User: The target is a winged helix DNA-binding protein from Clostridium botulinum.

Target sequence: MESHIFLKDIAKGLNNISWDILSMLKANEKLSYGNIKDKLNISQNKVSKELARLEGALLIDSKRDEVDARVYVFTLTENGFKILDNK

Starting nanobody, numbered sequentially like the target: QVQLVESGGGLVQAGGSLRLSCAASGSSFSIFGMGWYRQAPGKQREVVATSFDGGSTDYADSVKGRFTISRDNDKNTVDLQMNNLKPEDTADYYCRAFAISGSGTYESYWGQGTQVTVSS

This is the structural model for those sequences.
């Protein structure tokens, strides 16, 4: 109950790019920075700002890829899945 | 690579204050945001406060009016002034930085954490 209200407040601060990133991570399990940038076809600065917004709110996580540690990948957190379900 | 070093944690009585500090060091990075997070034993890590370039500052509802985040962009530091501390604030506190790497890609970093214990 309380987490549902909290996620509604976070959702009010998200823009269309934020929702697009969350949706593509739900559909693709994990994506690299380059994958996300290519799918969005927007400036690198905008991609970075929106990724930081989502990571800052703990809706996504980033880590180095297990296969190629030079690559950072992004995944949804539990709250990332929940905020999409309550969209 | 960016390294984050937290300091200022410790034991304090309820109603007291602490100031946490975090300094970022490294080369070929541009930090555009920093934040504080906390994790109590057996609980999920949660947002305490974040501060981004352009004036975006957010606080968890549980700390609004008691905690204040501040950044010094020239020194790449972020502080958390914690007033009127409660036992519920007991946790490991982590600094986080949001950066553009030298190659122009977004990366984020965590500190090692500093323990805050608030006794009743």
């Amino acid at each position: 109950m309380e987490s549902h209200i909290f996620l509604k407040d976070i959702a009010k601060g998200l823009n269309n790019i934020s929702w697009d990133i969350l949706s593509m991570l739900k559909a693709n399990e994990k994506l690299s920075y380059g994958n996300i940038k290519d799918k969005l076809n927007i400036s690198q600065n905008k991609v970075s700002k929106e990724l930081a917004r989502l990571e800052g709110a703990l809706l996504i996580d980033s880590k180095r890829d297990e296969v190629d540690a030079r690559v950072y990948v992004f995944t949804l957190t539990e709250n990332g899945f929940k905020i999409l379900d309550n969209k | 690579q960016v390294q984050l070093v937290e300091s200022g944690g410790g034991l304090v009585q309820a109603g007291g204050s602490l100031r946490l500090s975090c300094a970022a060091s490294g080369s070929s990075f541009s930090i555009f945001g920093m934040g504080w997070y906390r994790q109590a034993p057996g609980k999920q890590r949660e947002v305490v406060a974040t501060s981004f370039d352009g004036g975006s500052t957010d606080y968890a509802d549980s700390v609004k009016g008691r905690f204040t985040i501040s950044r010094d962009n020239d020194k790449n530091t972020v502080d958390l002034q914690m007033n009127n501390l409660k036992p519920e604030d007991t946790a490991d506190y982590y600094c986080r930085a949001f950066a553009i790497s030298g190659s122009g890609t977004y990366e984020s970093y965590w500190g090692q954490g500093t323990q805050v214990t608030v006794s009743s």

Expert: All structures and outcomes here come from a prediction model rather than measurement, so real binding may differ.

User: What does F32Y in the binder's CDR1 do?

Expert: Predicted affinity falls sharply. In the starting design, F32 rests against the target's A52, whereas the variant cannot be placed reliably on the target. The added hydroxyl may be hard to accommodate beside that small, nonpolar residue.

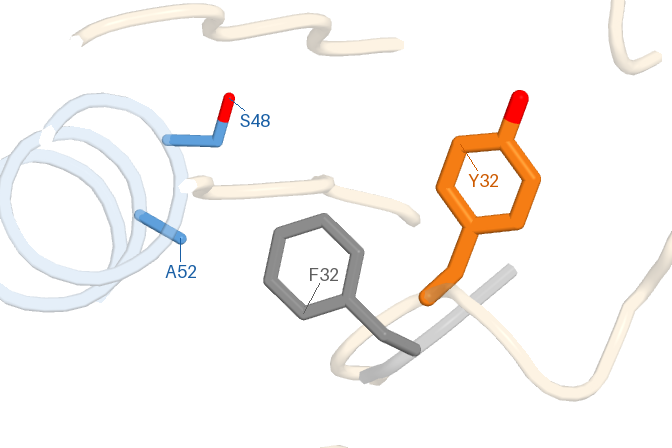
F32Y is overlaid on the starting pose near target S48 and A52, with the old side chain gray, the new one orange and target residues blue. Only one of the repeated predictions is pictured each time, with dashes for its possible hydrogen bonds; the discussion ignores those that don't recur across predictions.

User: What about G55W and S56P together in CDR2?

Expert: The variant scores level with the starting design, which remains the running best. Neither original residue touches the target consistently. W55 now lies against the target's R53, while P56 finds no lasting partner, and the pair brings no net gain.

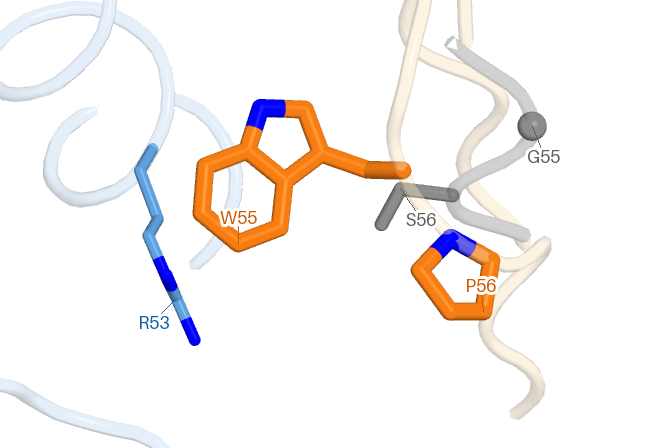
G55W and S56P are shown near target R53, with the old binder overlaid on the new pose.

User: Suppose F32K is combined with Y106R in CDR3?

Expert: The calculation strongly disfavors it. F32 covered the target's A52, and Y106 nestled among target Y33, S48, L51, A52 and F74 while hydrogen bonding to E55. No dependable binding mode remains. Positive charges probably suit this largely nonpolar patch poorly, though the blame cannot be divided between them.

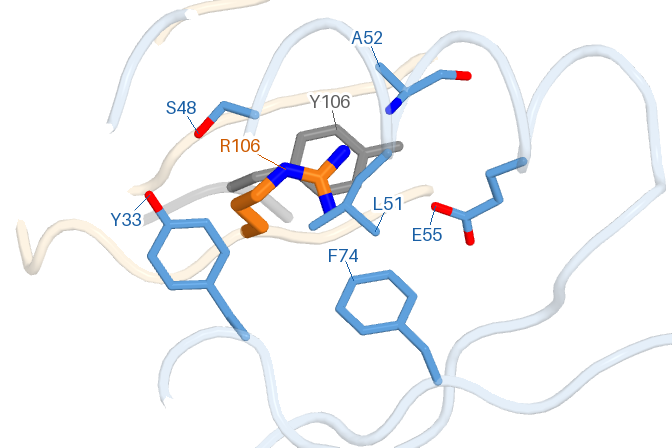
Y106R is shown with target Y33, S48, L51, A52, E55 and F74.

User: And Y106F alone?

Expert: It scores far below the running best, and its position on the target becomes uncertain. Phenylalanine keeps the ring but lacks the hydroxyl, which suggests that the hydrogen bond to the target's E55 is an important anchor.

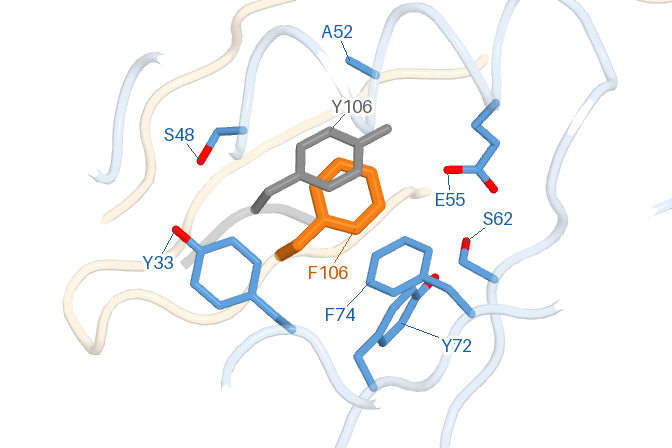
Y106F is shown with target Y33, S48, A52, E55, S62, Y72 and F74.

User: How does G55W fare alongside I100D in CDR3?

Expert: Predicted affinity rises, and this variant becomes the running best. W55 lies against the target's E50 and R53, where glycine offered nothing steady. I100 only grazed the target's S48, but D100 forms a salt bridge with K49.

The pose also shifts. Binder F52 gains contact with target R53 and G56, and binder D58 pairs with R53. Meanwhile, binder G104 and S108 lose hydrogen bonds to target Q44 and E55, respectively, and Y106 leaves target Y33. The new charge pairing plausibly helps, but neither substitution is tested alone.

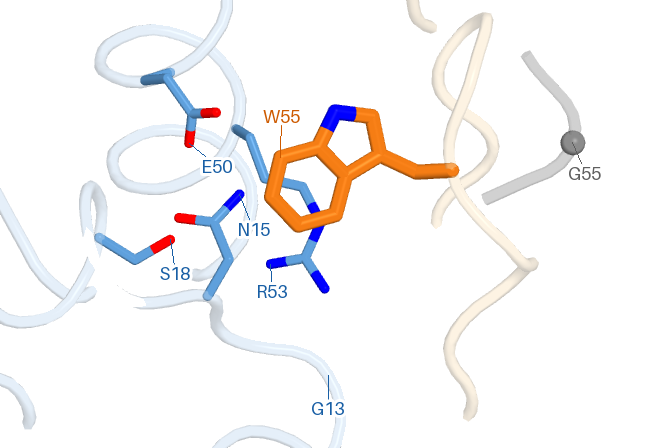
G55W is shown near target G13, N15, S18, E50 and R53, with the old binder overlaid on the new pose.

User: With those two carried forward, what does T105I in CDR3 do?

Expert: Predicted affinity is essentially unchanged, so it is not kept. T105 already touches the target's Y33. Isoleucine also reaches Y72, and binder Y106 settles against target E55, but the extra contact apparently adds little.

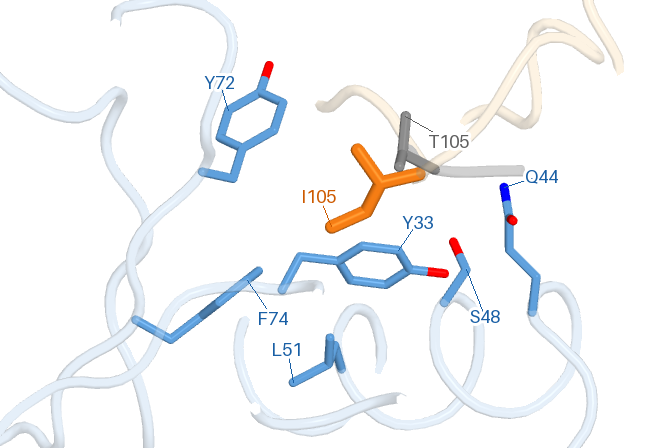
T105I is shown with target Y33, Q44, S48, L51, Y72 and F74.

User: What happens with F32Y on the new running best?

Expert: It underperforms in silico by a wide margin. F32 here touches the target's K49 and A52, while Y32 trades A52 for S48. The salt bridge from D100 to K49 disappears, as do the contacts of binder W55 with target E50 and binder D61 with target I5. The more polar ring seems to unsettle its neighbors.

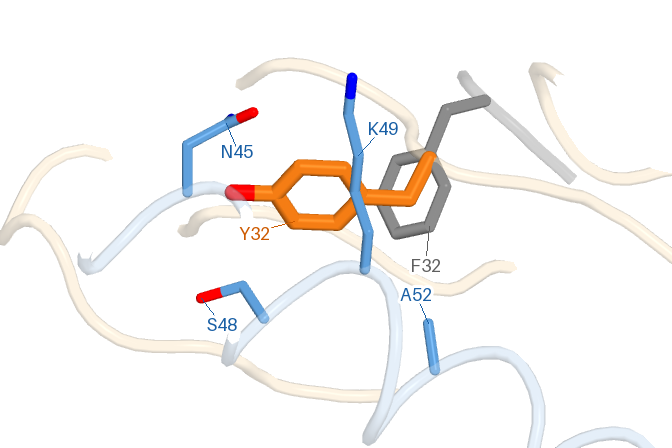
F32Y is shown with target N45, S48, K49 and A52.

User: And F32Y together with T105I?

Expert: Predicted affinity is lower than for the running best. Y32 again moves from the target's A52 to S48, and D100 loses its bridge to K49. I105 touches target Y33, just as threonine did. The drop is smaller than with F32Y alone, though the contacts do not clearly explain why.

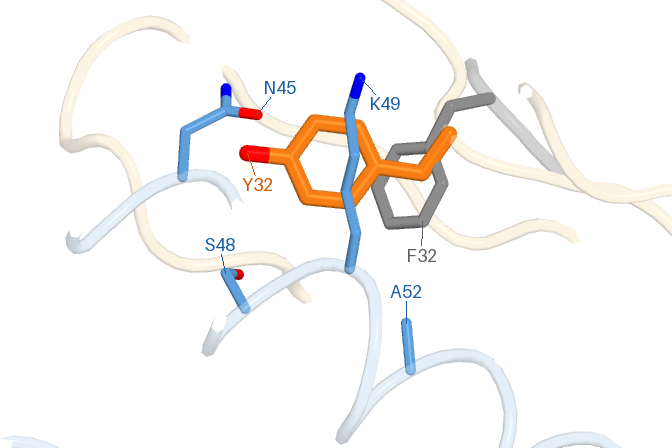
F32Y, from the variant that includes T105I, is shown with target N45, S48, K49 and A52.

User: What if F32Y is paired with D58A in CDR2?

Expert: This variant scores below the running best. Y32 makes the same move toward target S48, and the bridge from D100 to K49 breaks. A58 gives up the aspartate's contact with target I10 and its salt bridge with R53. The backbone hydrogen bond to target Q44 passes from binder S103 to G104, and Y106 gains a bond to the backbone of target L51. The decline resembles that of the other F32Y variants, so it says little about D58A itself.

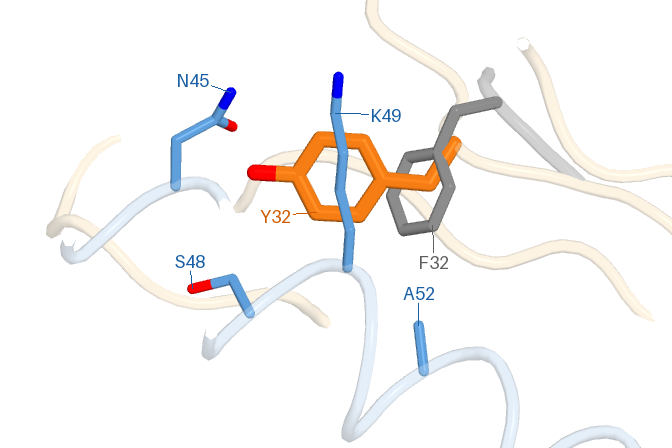
F32Y, from the variant that includes D58A, is shown with target N45, S48, K49 and A52.

User: How about Y106S?

Expert: Predicted affinity falls steeply. Serine hydrogen bonds with the target's S48, but loses the tyrosine's fit against L51, A52 and F74 and its bond to E55. Binder S103 also lets go of target Q44. Taken with Y106F, this suggests the site needs both a large ring and a hydroxyl held far enough out to reach E55.

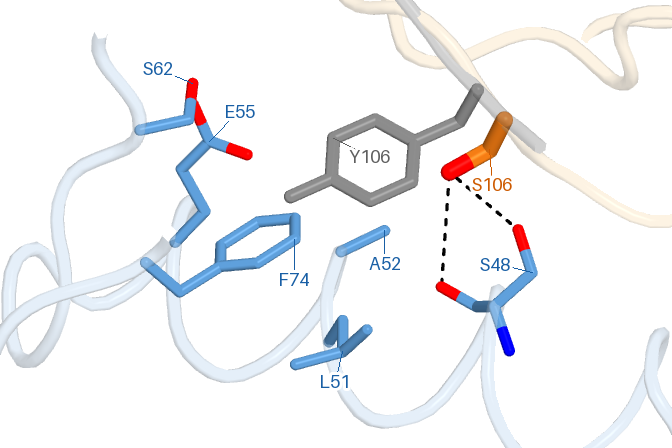
Y106S is shown with target S48, L51, A52, E55, S62 and F74.

User: What does G104L in CDR3 do?

Expert: The calculation has no real preference, and glycine stays. Leucine keeps the backbone hydrogen bond to the target's Y33, adds one to S48 and leans on the Y33 ring. Binder Y106 gains a bond to the backbone of target L51, while S103 loses its bond to target Q44. These changes may simply offset each other.

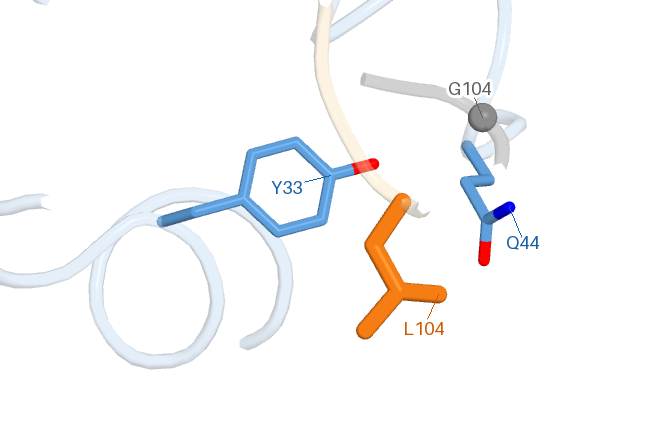
G104L is shown with target Y33 and Q44.

User: And T105S?

Expert: It scores about the same as the running best and is not carried forward. Without threonine's methyl group, the residue leaves the target's Y33 and only brushes Q44 and S48. Since isoleucine is also neutral here, this side chain seems to contribute little.

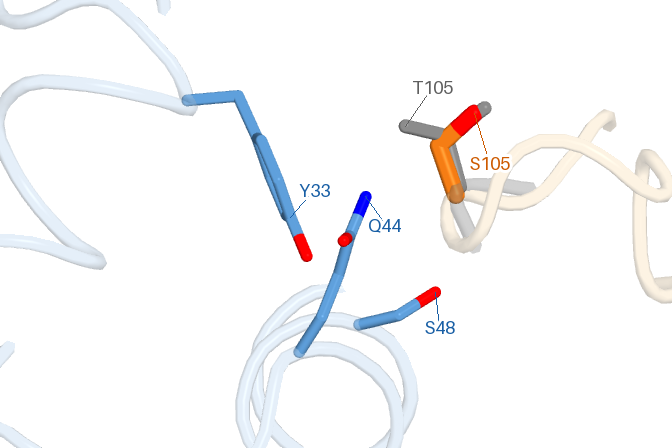
T105S is shown with target Y33, Q44 and S48.

User: What about F32Y with R96H in CDR3?

Expert: Predicted affinity is much lower. R96 formed a salt bridge with the target's E55 and a hydrogen bond to its backbone. Histidine, shorter and mostly uncharged, merely touches E55. Y32 stays against target K49 and A52, yet D100 still loses K49, and binder W55 and D61 lose target E50 and I5. Because F32Y alone causes a large drop, the cost of R96H is unclear.

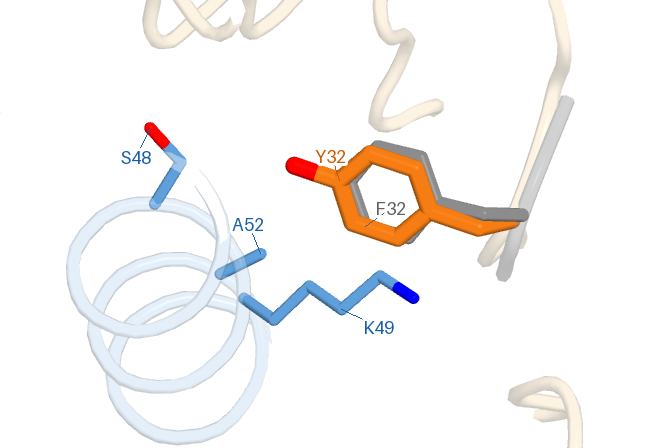
F32Y, from the variant that includes R96H, is shown with target S48, K49 and A52.

User: How does F98N in CDR3 fare?

Expert: It is heavily disfavored by the calculation. F98 lies across the target's A52, E55 and G56, and with asparagine no trustworthy pose emerges. Alanine and glycine leave a shallow stretch of helix that a broad ring can cover, which a small polar amide probably cannot do.

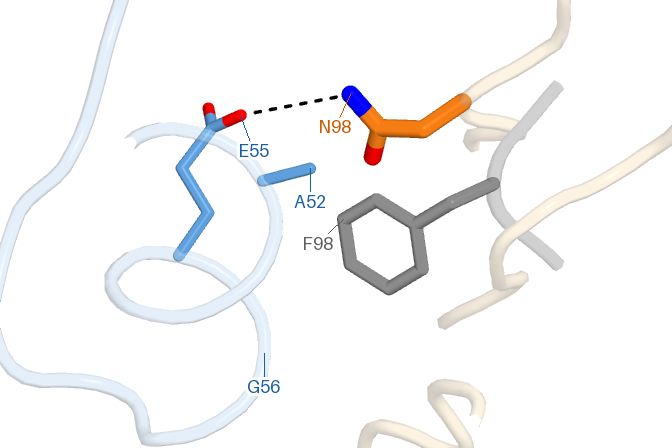
F98N is shown with target A52, E55 and G56.

User: What does D58A do by itself?

Expert: It outperforms the running best in silico and takes its place. Alanine loses the salt bridge with the target's R53 and only skims D9 and I10, but the surrounding binder residues rearrange. The Y59 backbone hydrogen bonds to target D9, and K64 also meets D9. D61 leaves target I5, escapes its closeness to the like-charged D9 and bonds to the backbone of K8. Removing a negative charge near D9 may allow this fit, apparently outweighing the lost bridge.

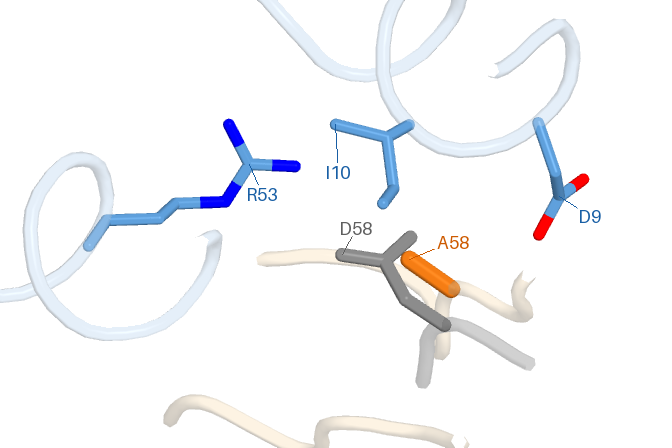
D58A is shown with target D9, I10 and R53.

User: With D58A kept, what about Y59M in CDR2?

Expert: Predicted affinity falls, so tyrosine stays. M59 makes only glancing contact with the target's F6 and D9, and the backbone bond to D9 is gone. Binder K64 loses D9 too, while D61 swaps its bond to target K8 for its earlier place by I5 and D9. A new contact between binder V47 and target F6 does not compensate. The tyrosine ring may hold this segment in position.

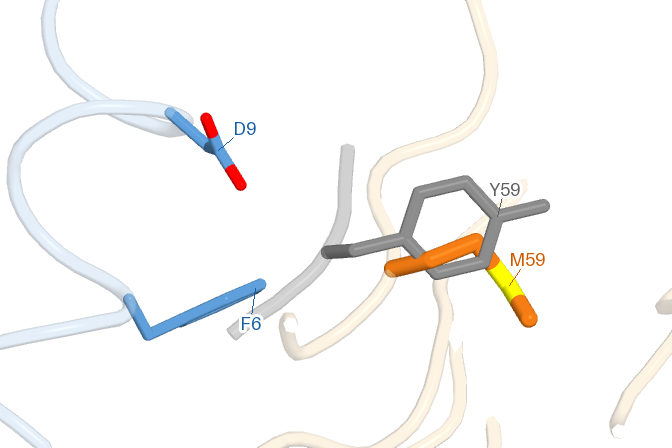
Y59M is shown with target F6 and D9.

User: Which design is best overall?

Expert: The one carrying G55W, D58A and I100D. It scores far above the starting design, and its interface is predicted with confidence.

Its sequence is: QVQLVESGGGLVQAGGSLRLSCAASGSSFSIFGMGWYRQAPGKQREVVATSFDGWSTAYADSVKGRFTISRDNDKNTVDLQMNNLKPEDTADYYCRAFADSGSGTYESYWGQGTQVTVSS

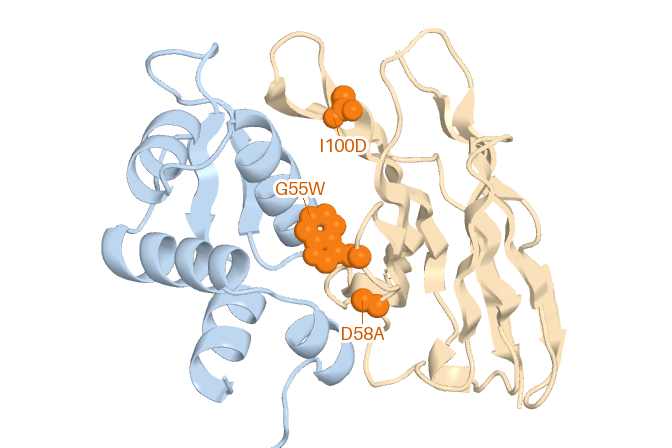
The whole final complex is shown with the target pale blue, the binder pale orange and the side chains that differ from the start as orange spheres.

User: What does this target want from a binder?

Expert: The predictions favor aromatic cover along the target helix from S48 to G56. The clearest needs are phenylalanine at binder positions 32 and 98, both against target A52, and tyrosine at 106, whose hydroxyl reaches target E55. Binder Y37, V47 and F52 extend that cover around target G56, A57 and L58, though they are never varied.

Around this core, the modelled interface pairs opposite charges: binder R96 with target E55, D100 with K49, and K64 with D9. D100 is favored together with W55, which lies over target E50 and R53. Near target D9, the calculation prefers alanine to aspartate at binder position 58 and tyrosine to methionine at 59. Binder positions 104 and 105 tolerate the changes tried without benefiting.

The predictions argue against adding a hydroxyl at binder position 32, removing the one at 106, replacing the core rings with small polar or charged side chains, and crowding target D9 with negative charge.